Engineer: What surface does this antibody Fv cover on its target, inorganic diphosphatase?

Analyst: An acidic helix and the loops beside it, which carry both hydrophobic and basic side chains. All structures and binding effects here are computed, not measured.

Engineer: The target sequence is: MLGQIVKIIVDRPLGSCHPKYPALRYPINYGFVPGTLAPDGEEQDAYLMGVNHPVTEYIGKVIAIIQRADDVEEKWVVAPEGISFSKEEIQEQTDFQERFFRTEIIVEPAKVT

The starting Fv is: VH: QVQLTESGPGLVAPSQSLSITCTVSGFSLTNFSVHWVRQPPGKGLEWLVVIWWIGDKDYNSALKSRLSISKDNSKSQVFLKMNSLQTDDTAMYYCARGSLMDYWGQGTTLTVSS VL: DIELTQSPATLSVTPGDSVSLSCRASQSVGISLHWYQQKSHESPRLLIKYASRLESGIPSRFSGSGSGTDFTLSINSVETEDFGMYFCQQGFSYPFTFGGGTKLEIK

Modelled complex:
């Protein structure tokens, strides 16, 4: 999935309230990738980084996968083409939701020059 | 390399206001939150406030009425203000990067004394 | 506010000893418990994140364990550079809070 271009449907736009924890606001656009099947039987959840305003959908590149060690569930990280983020940046911007799980962030290898 | 540097007035009289600047380098304020933490002399650490990369803020509720925080992304600076200072506000004041607070500045000392 | 209680307050050891530092939370913080070292006249330094993950650049003699309310920082074969203060910090809910610290000192 890394490196693929996908469409993300943003059902939790940046600034919206978390449905389960009303005091928690999404500091990032969050949604799902249509036409995919996650282990829970729903469409694959994804974060949208690099778009610092609320949107309803976006076409971008899968730049990382967040694997949760206590579950088979994973989350994708999508960004505009041509934009990269470090693991530290990804961890920071997803921590609001991922800090409750043991996670591993898988990114594309750095280019060798 | 990630660096944070605090600068402030050093000595301030009671009832006055504190203004401290955190200048950062090696990362962008559009990608990381910045936290403020203080440490009274010989004592433990007290978390004060965070400003998120999107500009949202969360405060220590015990101090919220006296704190304000802002930033200038283009200057790589975060600004902390605390009003109505008392002698028990005397402490080292630190800024730190991100929710993990993985990088800290060297701190700046505030003494509140007449 | 979530209160963190560290014990012991002071731990006197000889270099080469192995030690464990305790942090106990007043309510569950899951794995959102981090450990910092603070040497005299220095800023805190992140050692362990999320209870057990070693921060990059930190020697492998440091390790962390625990979840929920009971957490331990372990140092295998203490070196002279390890003396100083150790703080735990919960990142589970605002306000973030720190323990009172454990001073590791030379015997």
């Amino acid at each position: 999935m890394l490196g693929q271009i996908v469409k993300i449907i943003v059902d939790r736009p940046l600034g919206s309230c978390h449905p389960k924890y009303p005091a928690l606001r999404y500091p990032i656009n969050y949604g799902f990738v249509p036409g995919t099947l996650a282990p829970d039987g729903e469409e694959q959840d994804a974060y949208l980084m690099g778009v610092n305003h609320p949107v309803t959908e976006y076409i971008g590149k899968v730049i990382a996968i967040i694997q949760r060690a206590d579950d088979v569930e994973e989350k994708w990280v999508v960004a505009p083409e041509g934009i990269s983020f470090s693991k530290e940046e990804i961890q920071e911007q997803t921590d609001f939701q991922e800090r409750f799980f043991r996670t591993e962030i898988i990114v594309e290898p750095a280019k060798v020059t | 390399q990630v660096q944070l540097t605090e600068s402030g007035p050093g000595l301030v009289a009671p009832s006055q206001s504190l203004s401290i600047t955190c200048t950062v380098s090696g990362f962008s304020l559009t990608n990381f939150s910045v936290h403020w933490v203080r440490q009274p002399p010989g004592k433990g650490l007290e978390w004060l406030v965070v400003i998120w990369w999107i500009g949202d803020k969360d405060y220590n509720s015990a101090l919220k009425s006296r704190l304000s925080i802002s930033k200038d992304n283009s200057k790589s600076q975060v600004f902390l203000k605390m009003n109505s200072l008392q002698t028990d506000d005397t402490a080292m004041y630190y800024c730190a990067r991100g929710s993990l607070m993985d990088y800290w500045g060297q701190g700046t000392t505030l003494t509140v004394s007449s | 506010d979530i209160e963190l209680t560290q014990s012991p307050a002071t731990l006197s050891v000889t270099p080469g000893d192995s030690v464990s530092l305790s942090c106990r939370a007043s309510q569950s913080v899951g794995i959102s418990l981090h450990w910092y070292q603070q040497k005299s006249h220095e800023s805190p330094r992140l050692l362990i994140k999320y209870a057990s993950r070693l921060e990059s650049g930190i020697p492998s003699r440091f390790s962390g364990s625990g979840s929920g309310t009971d957490f331990t920082l372990s140092i295998n074969s203490v070196e002279t550079e390890d003396f100083g203060m150790y703080f735990c910090q919960q990142g589970f809910s605002y306000p973030f809070t720190f323990g009172g610290g454990t001073k590791l000192e030379i015997k």

Numbering is sequential along each chain. Antibody residues are labelled heavy-chain or light-chain, and all others are the target's. The parent is the best design so far.

Heavy-chain W53, in CDR-H2, lies against P27, E92 and Q93 and hydrogen-bonds to P27's backbone, while heavy-chain L100, in CDR-H3, touches Q91. Verdict on heavy-chain W53S+L100D?

Analyst: Predicted to be severely detrimental, with no reliable bound arrangement. Serine removes a broad ring, and aspartate brings negative charge toward an acidic helix. Either could be responsible.

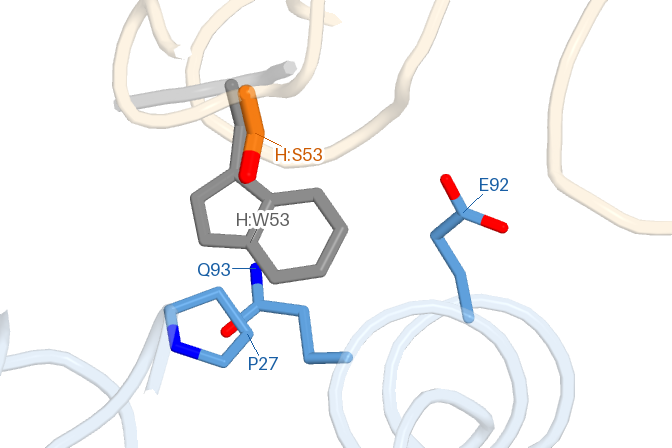
Heavy-chain W53S overlaid on the parent's pose near P27, E92 and Q93, with the old side chain gray, the new one orange and target residues blue. The close-ups each come from a single predicted structure, whose polar contacts are dashed; some don't hold up in repeat predictions, and the text doesn't count them.

Engineer: Heavy-chain F32, in CDR-H1, rests on E88, E89 and E92. Light-chain F92, in CDR-L3, touches F100 and bonds to R99 through its backbone. Does heavy-chain F32L + light-chain F92L improve binding?

Analyst: No, predicted binding stays about the same. The heavy-chain leucine loses only E88, and the light-chain leucine keeps both partners. Neither ring seems essential.

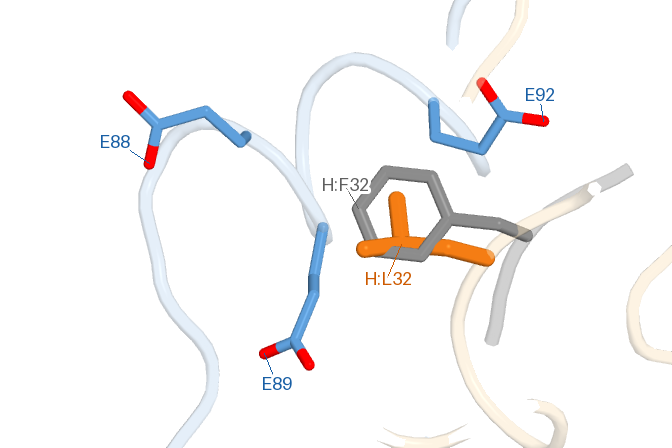
Heavy-chain F32L beside E88, E89 and E92.

Engineer: Heavy-chain S99, in CDR-H3, makes a backbone hydrogen bond to E92. Does binding survive heavy-chain W53H+S99H, which also replaces the tryptophan on P27?

Analyst: No, it is predicted to weaken drastically, leaving no trustworthy placement. One histidine may offer P27 too little hydrophobic surface, or the other may crowd the helix.

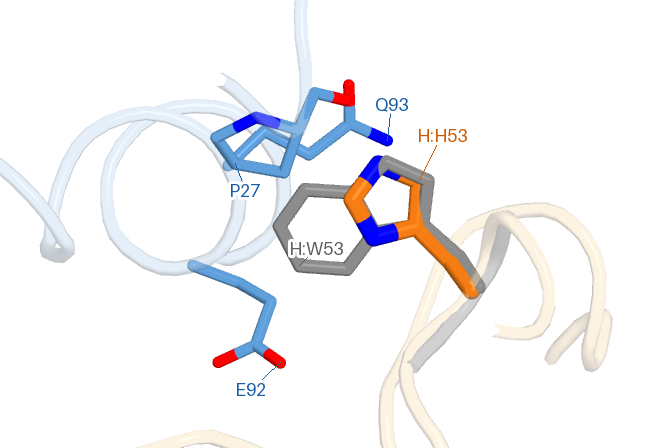
Heavy-chain W53H overlaid on the parent's pose near P27, E92 and Q93.

Engineer: Heavy-chain N31, in CDR-H1, hydrogen-bonds to E89 and, through its backbone, to Q93. Would heavy-chain N31D + light-chain F92Q, which also changes the ring on F100, outperform the parent?

Analyst: It is predicted to underperform badly, and the complex is uncertain. Aspartate probably repels E89, and glutamine is a poor hydrophobic partner for F100.

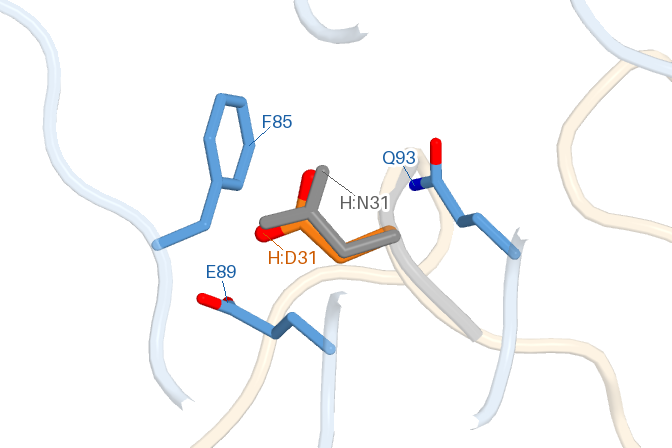
Heavy-chain N31D overlaid on the parent's pose near F85, E89 and Q93.

Engineer: Light-chain Y50, in CDR-L2, hydrogen-bonds to D95 and leans on R99. Verdict on heavy-chain F32W + light-chain Y50W, enlarging both it and the ring against the glutamates?

Analyst: Strongly detrimental in the prediction, with no dependable docking. Two larger rings may be too much bulk together, and the tyrosine hydroxyl is gone.

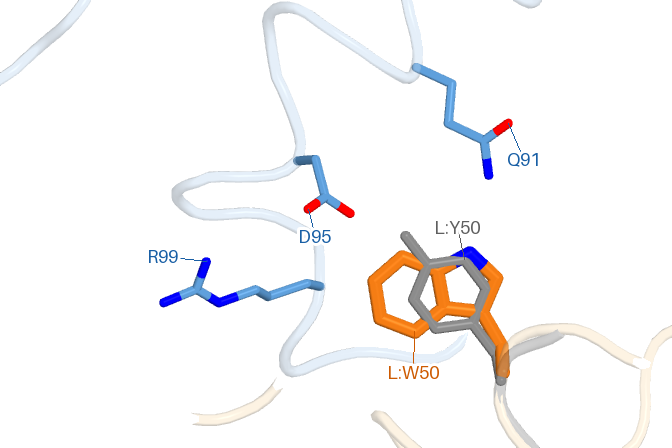
Light-chain Y50W overlaid on the parent's pose near Q91, D95 and R99.

Engineer: Heavy-chain S33, in CDR-H1, holds E92 by side chain and backbone, and heavy-chain S99 holds it by backbone. Does heavy-chain S33Y+S99P bind better?

Analyst: No, predicted binding is far worse, without a credible complex. Proline has no backbone NH to donate, and tyrosine may fill the space E92 needs.

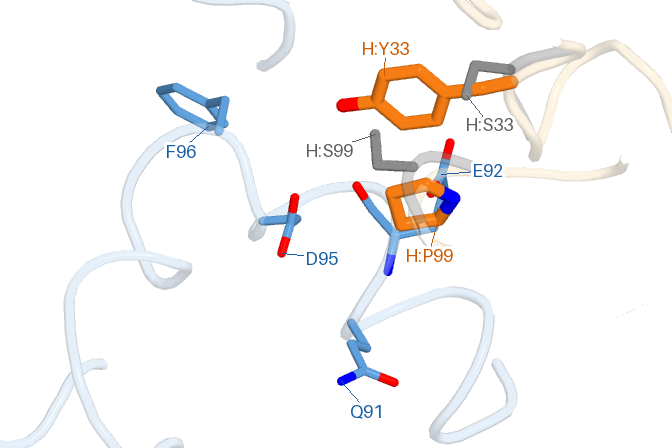
Heavy-chain S33Y+S99P overlaid on the parent's pose near Q91, E92, D95 and F96.

Engineer: Light-chain S32, in CDR-L1, hydrogen-bonds to R99's backbone, and heavy-chain F32 covers the glutamates. Does binding survive heavy-chain F32K + light-chain S32Q?

Analyst: No, the predicted loss is large, and the Fv finds no convincing position. Lysine complements the glutamates' charge but may pack poorly, while glutamine may be too long for the serine's bond.

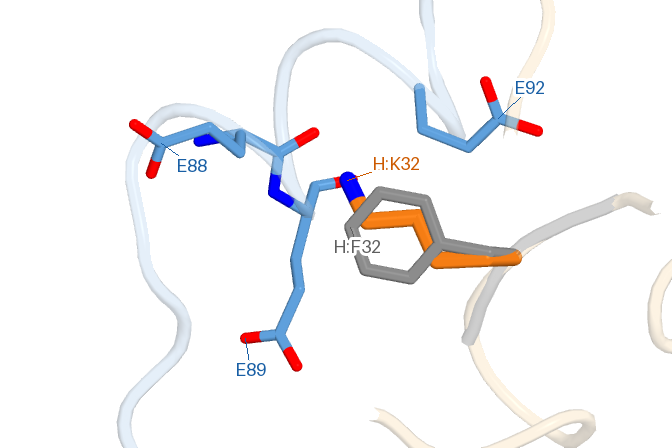
Heavy-chain F32K overlaid on the parent's pose near E88, E89 and E92.

Engineer: Does heavy-chain F32H + light-chain Y50Q, replacing the rings on the glutamates and on D95 and R99, outperform the parent?

Analyst: It falls far short in the prediction, with the binding mode unresolved. Losing hydrophobic surface at two sites together is a plausible cause.

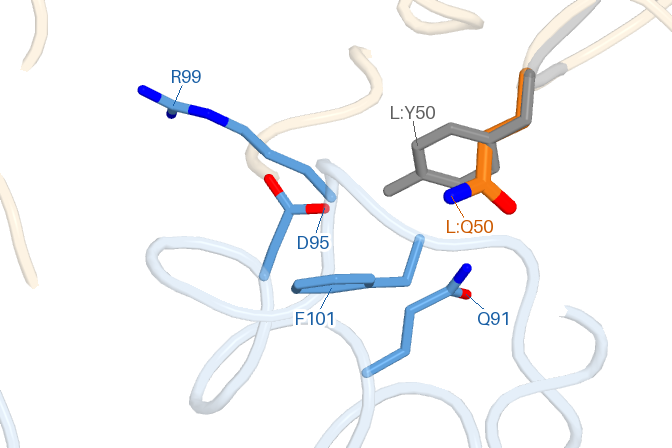
Light-chain Y50Q overlaid on the parent's pose near Q91, D95, R99 and F101.

Engineer: Verdict on heavy-chain N31Y+W53F, changing the asparagine on E89 and Q93 and the tryptophan on P27, E92 and Q93?

Analyst: Predicted to be beneficial, so this becomes the parent. Tyrosine gives up E89 but reaches F85. Phenylalanine keeps the tryptophan's packing without its hydrogen bond. Heavy-chain D56 gains a salt bridge to R25, and heavy-chain S99 adds bonds to E92 and D95. Better hydrophobic fit may explain the gain, though neither substitution is isolated.

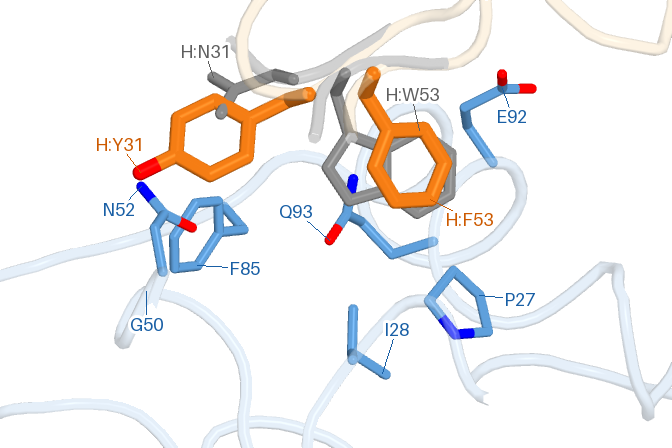
Heavy-chain N31Y+W53F among P27, I28, F85, E92 and Q93.

Engineer: Heavy-chain F53 now sits on P27, E92 and Q93, and light-chain I31, in CDR-L1, touches R102. Does heavy-chain F53Q + light-chain I31L bind better?

Analyst: No, it is predicted to bind far worse. Leucine still touches R102, but glutamine trades all the ring's packing for a hydrogen bond to E92's backbone, which is the likelier cost.

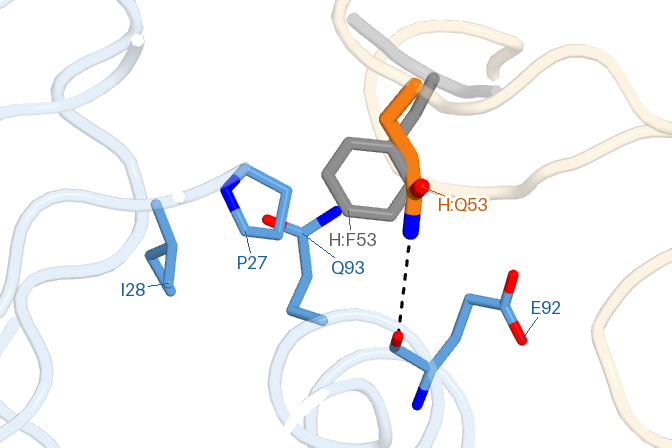
Heavy-chain F53Q beside P27, I28, E92 and Q93.

Engineer: Light-chain S52, in CDR-L2, hydrogen-bonds to R102 in the starting design. Does binding survive heavy-chain F53Y + light-chain S52M, which also alters the ring on P27?

Analyst: No, predicted binding weakens sharply. Tyrosine keeps the packing and bonds to Q93's backbone, while methionine rests on R102 without a hydrogen bond. These contacts don't readily explain so large a drop.

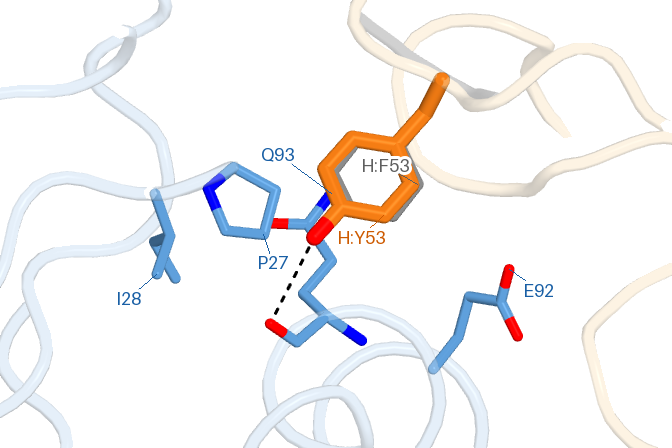
Heavy-chain F53Y beside P27, I28, E92 and Q93.

Engineer: Heavy-chain W52, in CDR-H2, touches P27, as does heavy-chain F53. Does heavy-chain W52L+F53Y outperform the parent?

Analyst: It is predicted to underperform. Leucine makes no stable contact, and tyrosine bonds to the backbones of P27 and Q93 but stops packing on P27. The proline loses both rings, and hydrogen bonds apparently don't compensate.

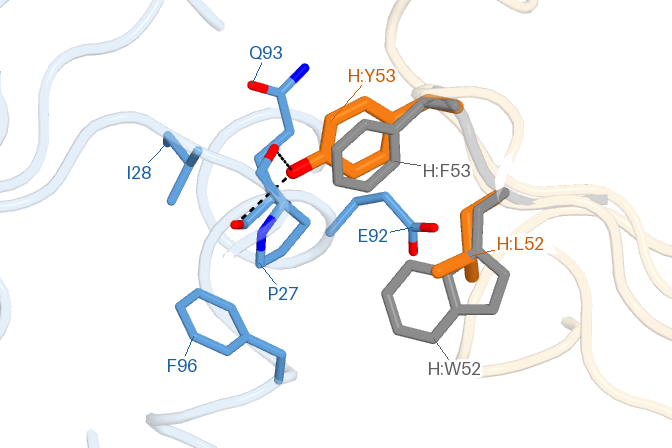
Heavy-chain W52L+F53Y among P27, I28, E92, Q93 and F96.

Engineer: Heavy-chain Y31 touches F85 and holds Q93 by backbone, and heavy-chain D56, in CDR-H2, pairs with R25. Verdict on heavy-chain Y31L+D56F?

Analyst: Beneficial in the prediction, making this the new parent. Leucine keeps both contacts and adds E89. Phenylalanine spreads over R25, Y26 and P27, while heavy-chain D58 takes over the salt bridge. The design probably benefits from covering more of that loop while still pairing R25, though either substitution could contribute.

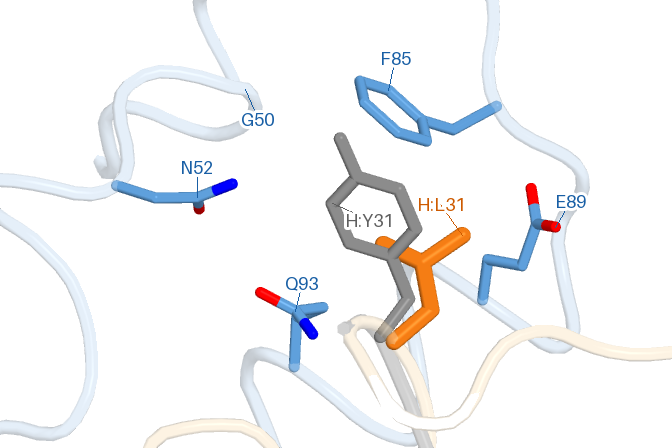
Heavy-chain Y31L near F85, E89 and Q93.

Engineer: Heavy-chain F32 still spans E88, E89 and E92, and light-chain F92 meets F100. Does heavy-chain F32V + light-chain F92L bind better?

Analyst: No, predicted binding is worse. Valine reaches only E92, and heavy-chain L100 loses Q91. The light-chain leucine touches R99 and F100, as it did in an earlier neutral design, so the short valine is the likelier cause.

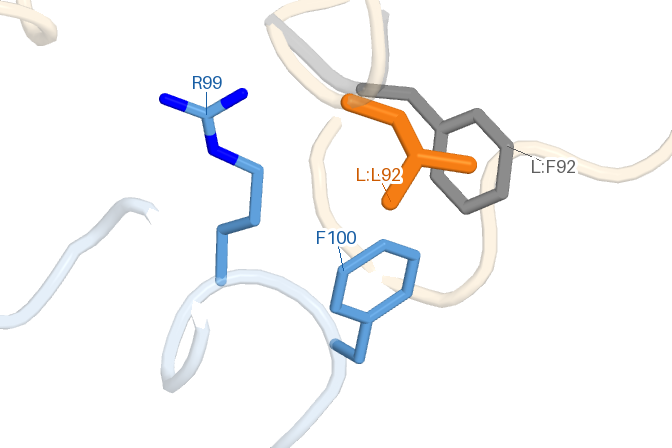
Light-chain F92L beside R99 and F100.

Engineer: Heavy-chain L100 touches Q91, and light-chain Y50 now bonds to Q91 and D95 while leaning on R99. Does binding survive heavy-chain L100F + light-chain Y50E?

Analyst: Yes, it is predicted to stay about level, so the parent stands. Phenylalanine keeps Q91, but glutamate drops the tyrosine's contacts and only grazes R102. The contacts don't explain why this costs so little.

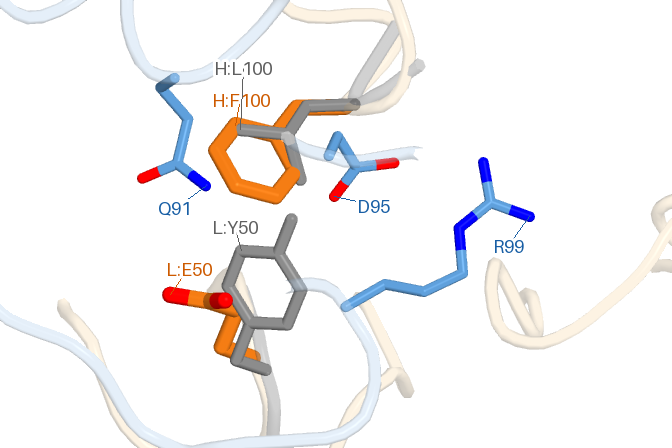
Heavy-chain L100F + light-chain Y50E near Q91, D95 and R99.

Engineer: Heavy-chain T30, in CDR-H1, just brushes Q93, and heavy-chain I54, in CDR-H2, meets L14 and P27. Does heavy-chain T30H+I54V outperform the parent?

Analyst: Predicted performance is on par, and the parent stays. Histidine remains peripheral and valine keeps both partners, so little seems to change.

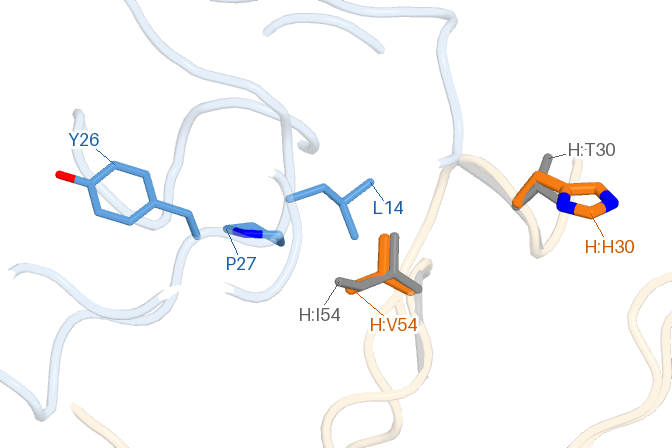
Heavy-chain T30H+I54V with L14, Y26 and P27.

Engineer: Verdict on heavy-chain L100R + light-chain S32Y, replacing the leucine on Q91 and the serine bonded to R99's backbone?

Analyst: Predicted to be detrimental. Arginine only skims E88 and Q91. Tyrosine lies on R99 and bonds to E98's backbone, but heavy-chain S99 and light-chain Y50 both lose their bonds to D95. The added bulk may disturb that network.

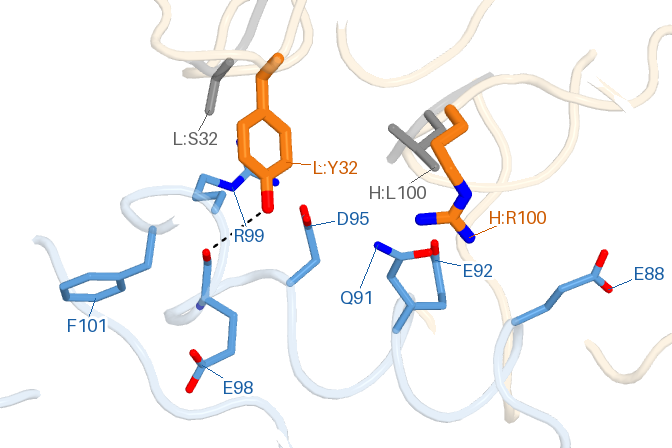
Heavy-chain L100R + light-chain S32Y near E88, Q91, D95, E98 and R99.

Engineer: Light-chain G91, in CDR-L3, hardly reaches R99, and heavy-chain F32 lies on the glutamates. Does heavy-chain F32W + light-chain G91E bind better?

Analyst: No, predicted binding is about the same, and the parent is kept. Tryptophan retains all the ring's partners. Glutamate packs against R99 and bonds to it by backbone, but sits near the like-charged D95, which may cancel the gain. Since this tryptophan fits here, light-chain Y50W becomes the likelier culprit in their earlier pairing, although the parent differs.

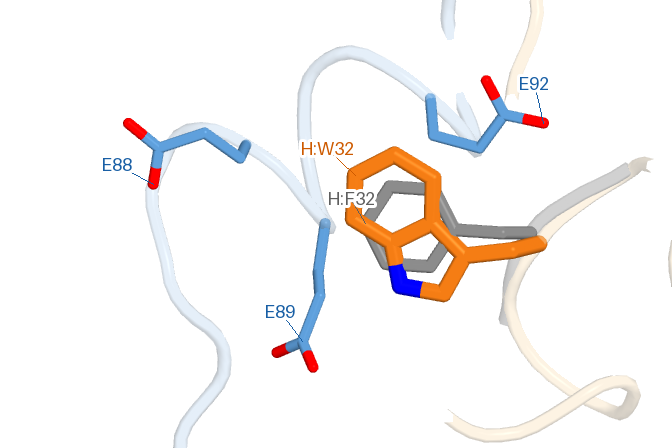
Heavy-chain F32W beside E88, E89 and E92.

Engineer: Which design is best overall?

Analyst: The one carrying heavy-chain N31L+W53F+D56F relative to the start. It is predicted to bind far better than the starting Fv, with a confidently modelled interface.

Its sequence is: VH: QVQLTESGPGLVAPSQSLSITCTVSGFSLTLFSVHWVRQPPGKGLEWLVVIWFIGFKDYNSALKSRLSISKDNSKSQVFLKMNSLQTDDTAMYYCARGSLMDYWGQGTTLTVSS VL: DIELTQSPATLSVTPGDSVSLSCRASQSVGISLHWYQQKSHESPRLLIKYASRLESGIPSRFSGSGSGTDFTLSINSVETEDFGMYFCQQGFSYPFTFGGGTKLEIK

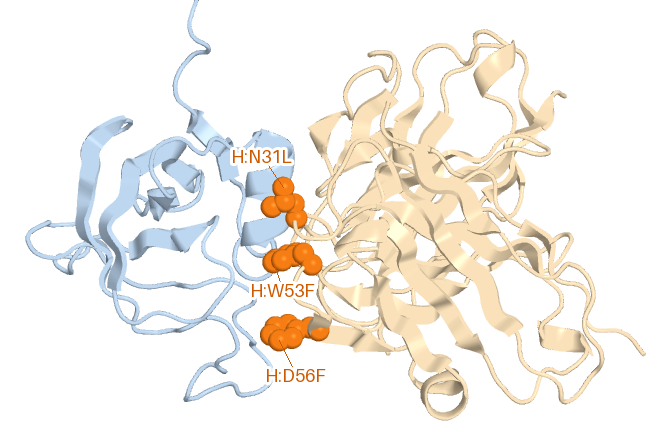
The final complex, with the target pale blue, the Fv pale orange and side chains that differ from the start as orange spheres.

Engineer: What does this target want from a binder?

Analyst: The predictions favor hydrophobic cover on the R25–P27 loop, from heavy-chain W52, F53 and F56, with isoleucine or valine at heavy-chain 54 and heavy-chain D58 pairing R25. On the helix, they favor small hydrogen-bonding residues, heavy-chain S33 and S99, around E92. Beside them, leucine at heavy-chain 31 reaches F85, heavy-chain 32 suits a hydrophobic side chain of leucine size or larger, and heavy-chain 100 takes leucine or phenylalanine against Q91. Light-chain S32 holds R99's backbone, and light-chain 92 suits phenylalanine or leucine against F100.

They disfavor polar replacements at heavy-chain 53, even tyrosine, along with aspartate facing the acidic helix and bulky replacements for the serines on E92 and R99. Because the substitutions come in pairs, each single-position preference remains an inference.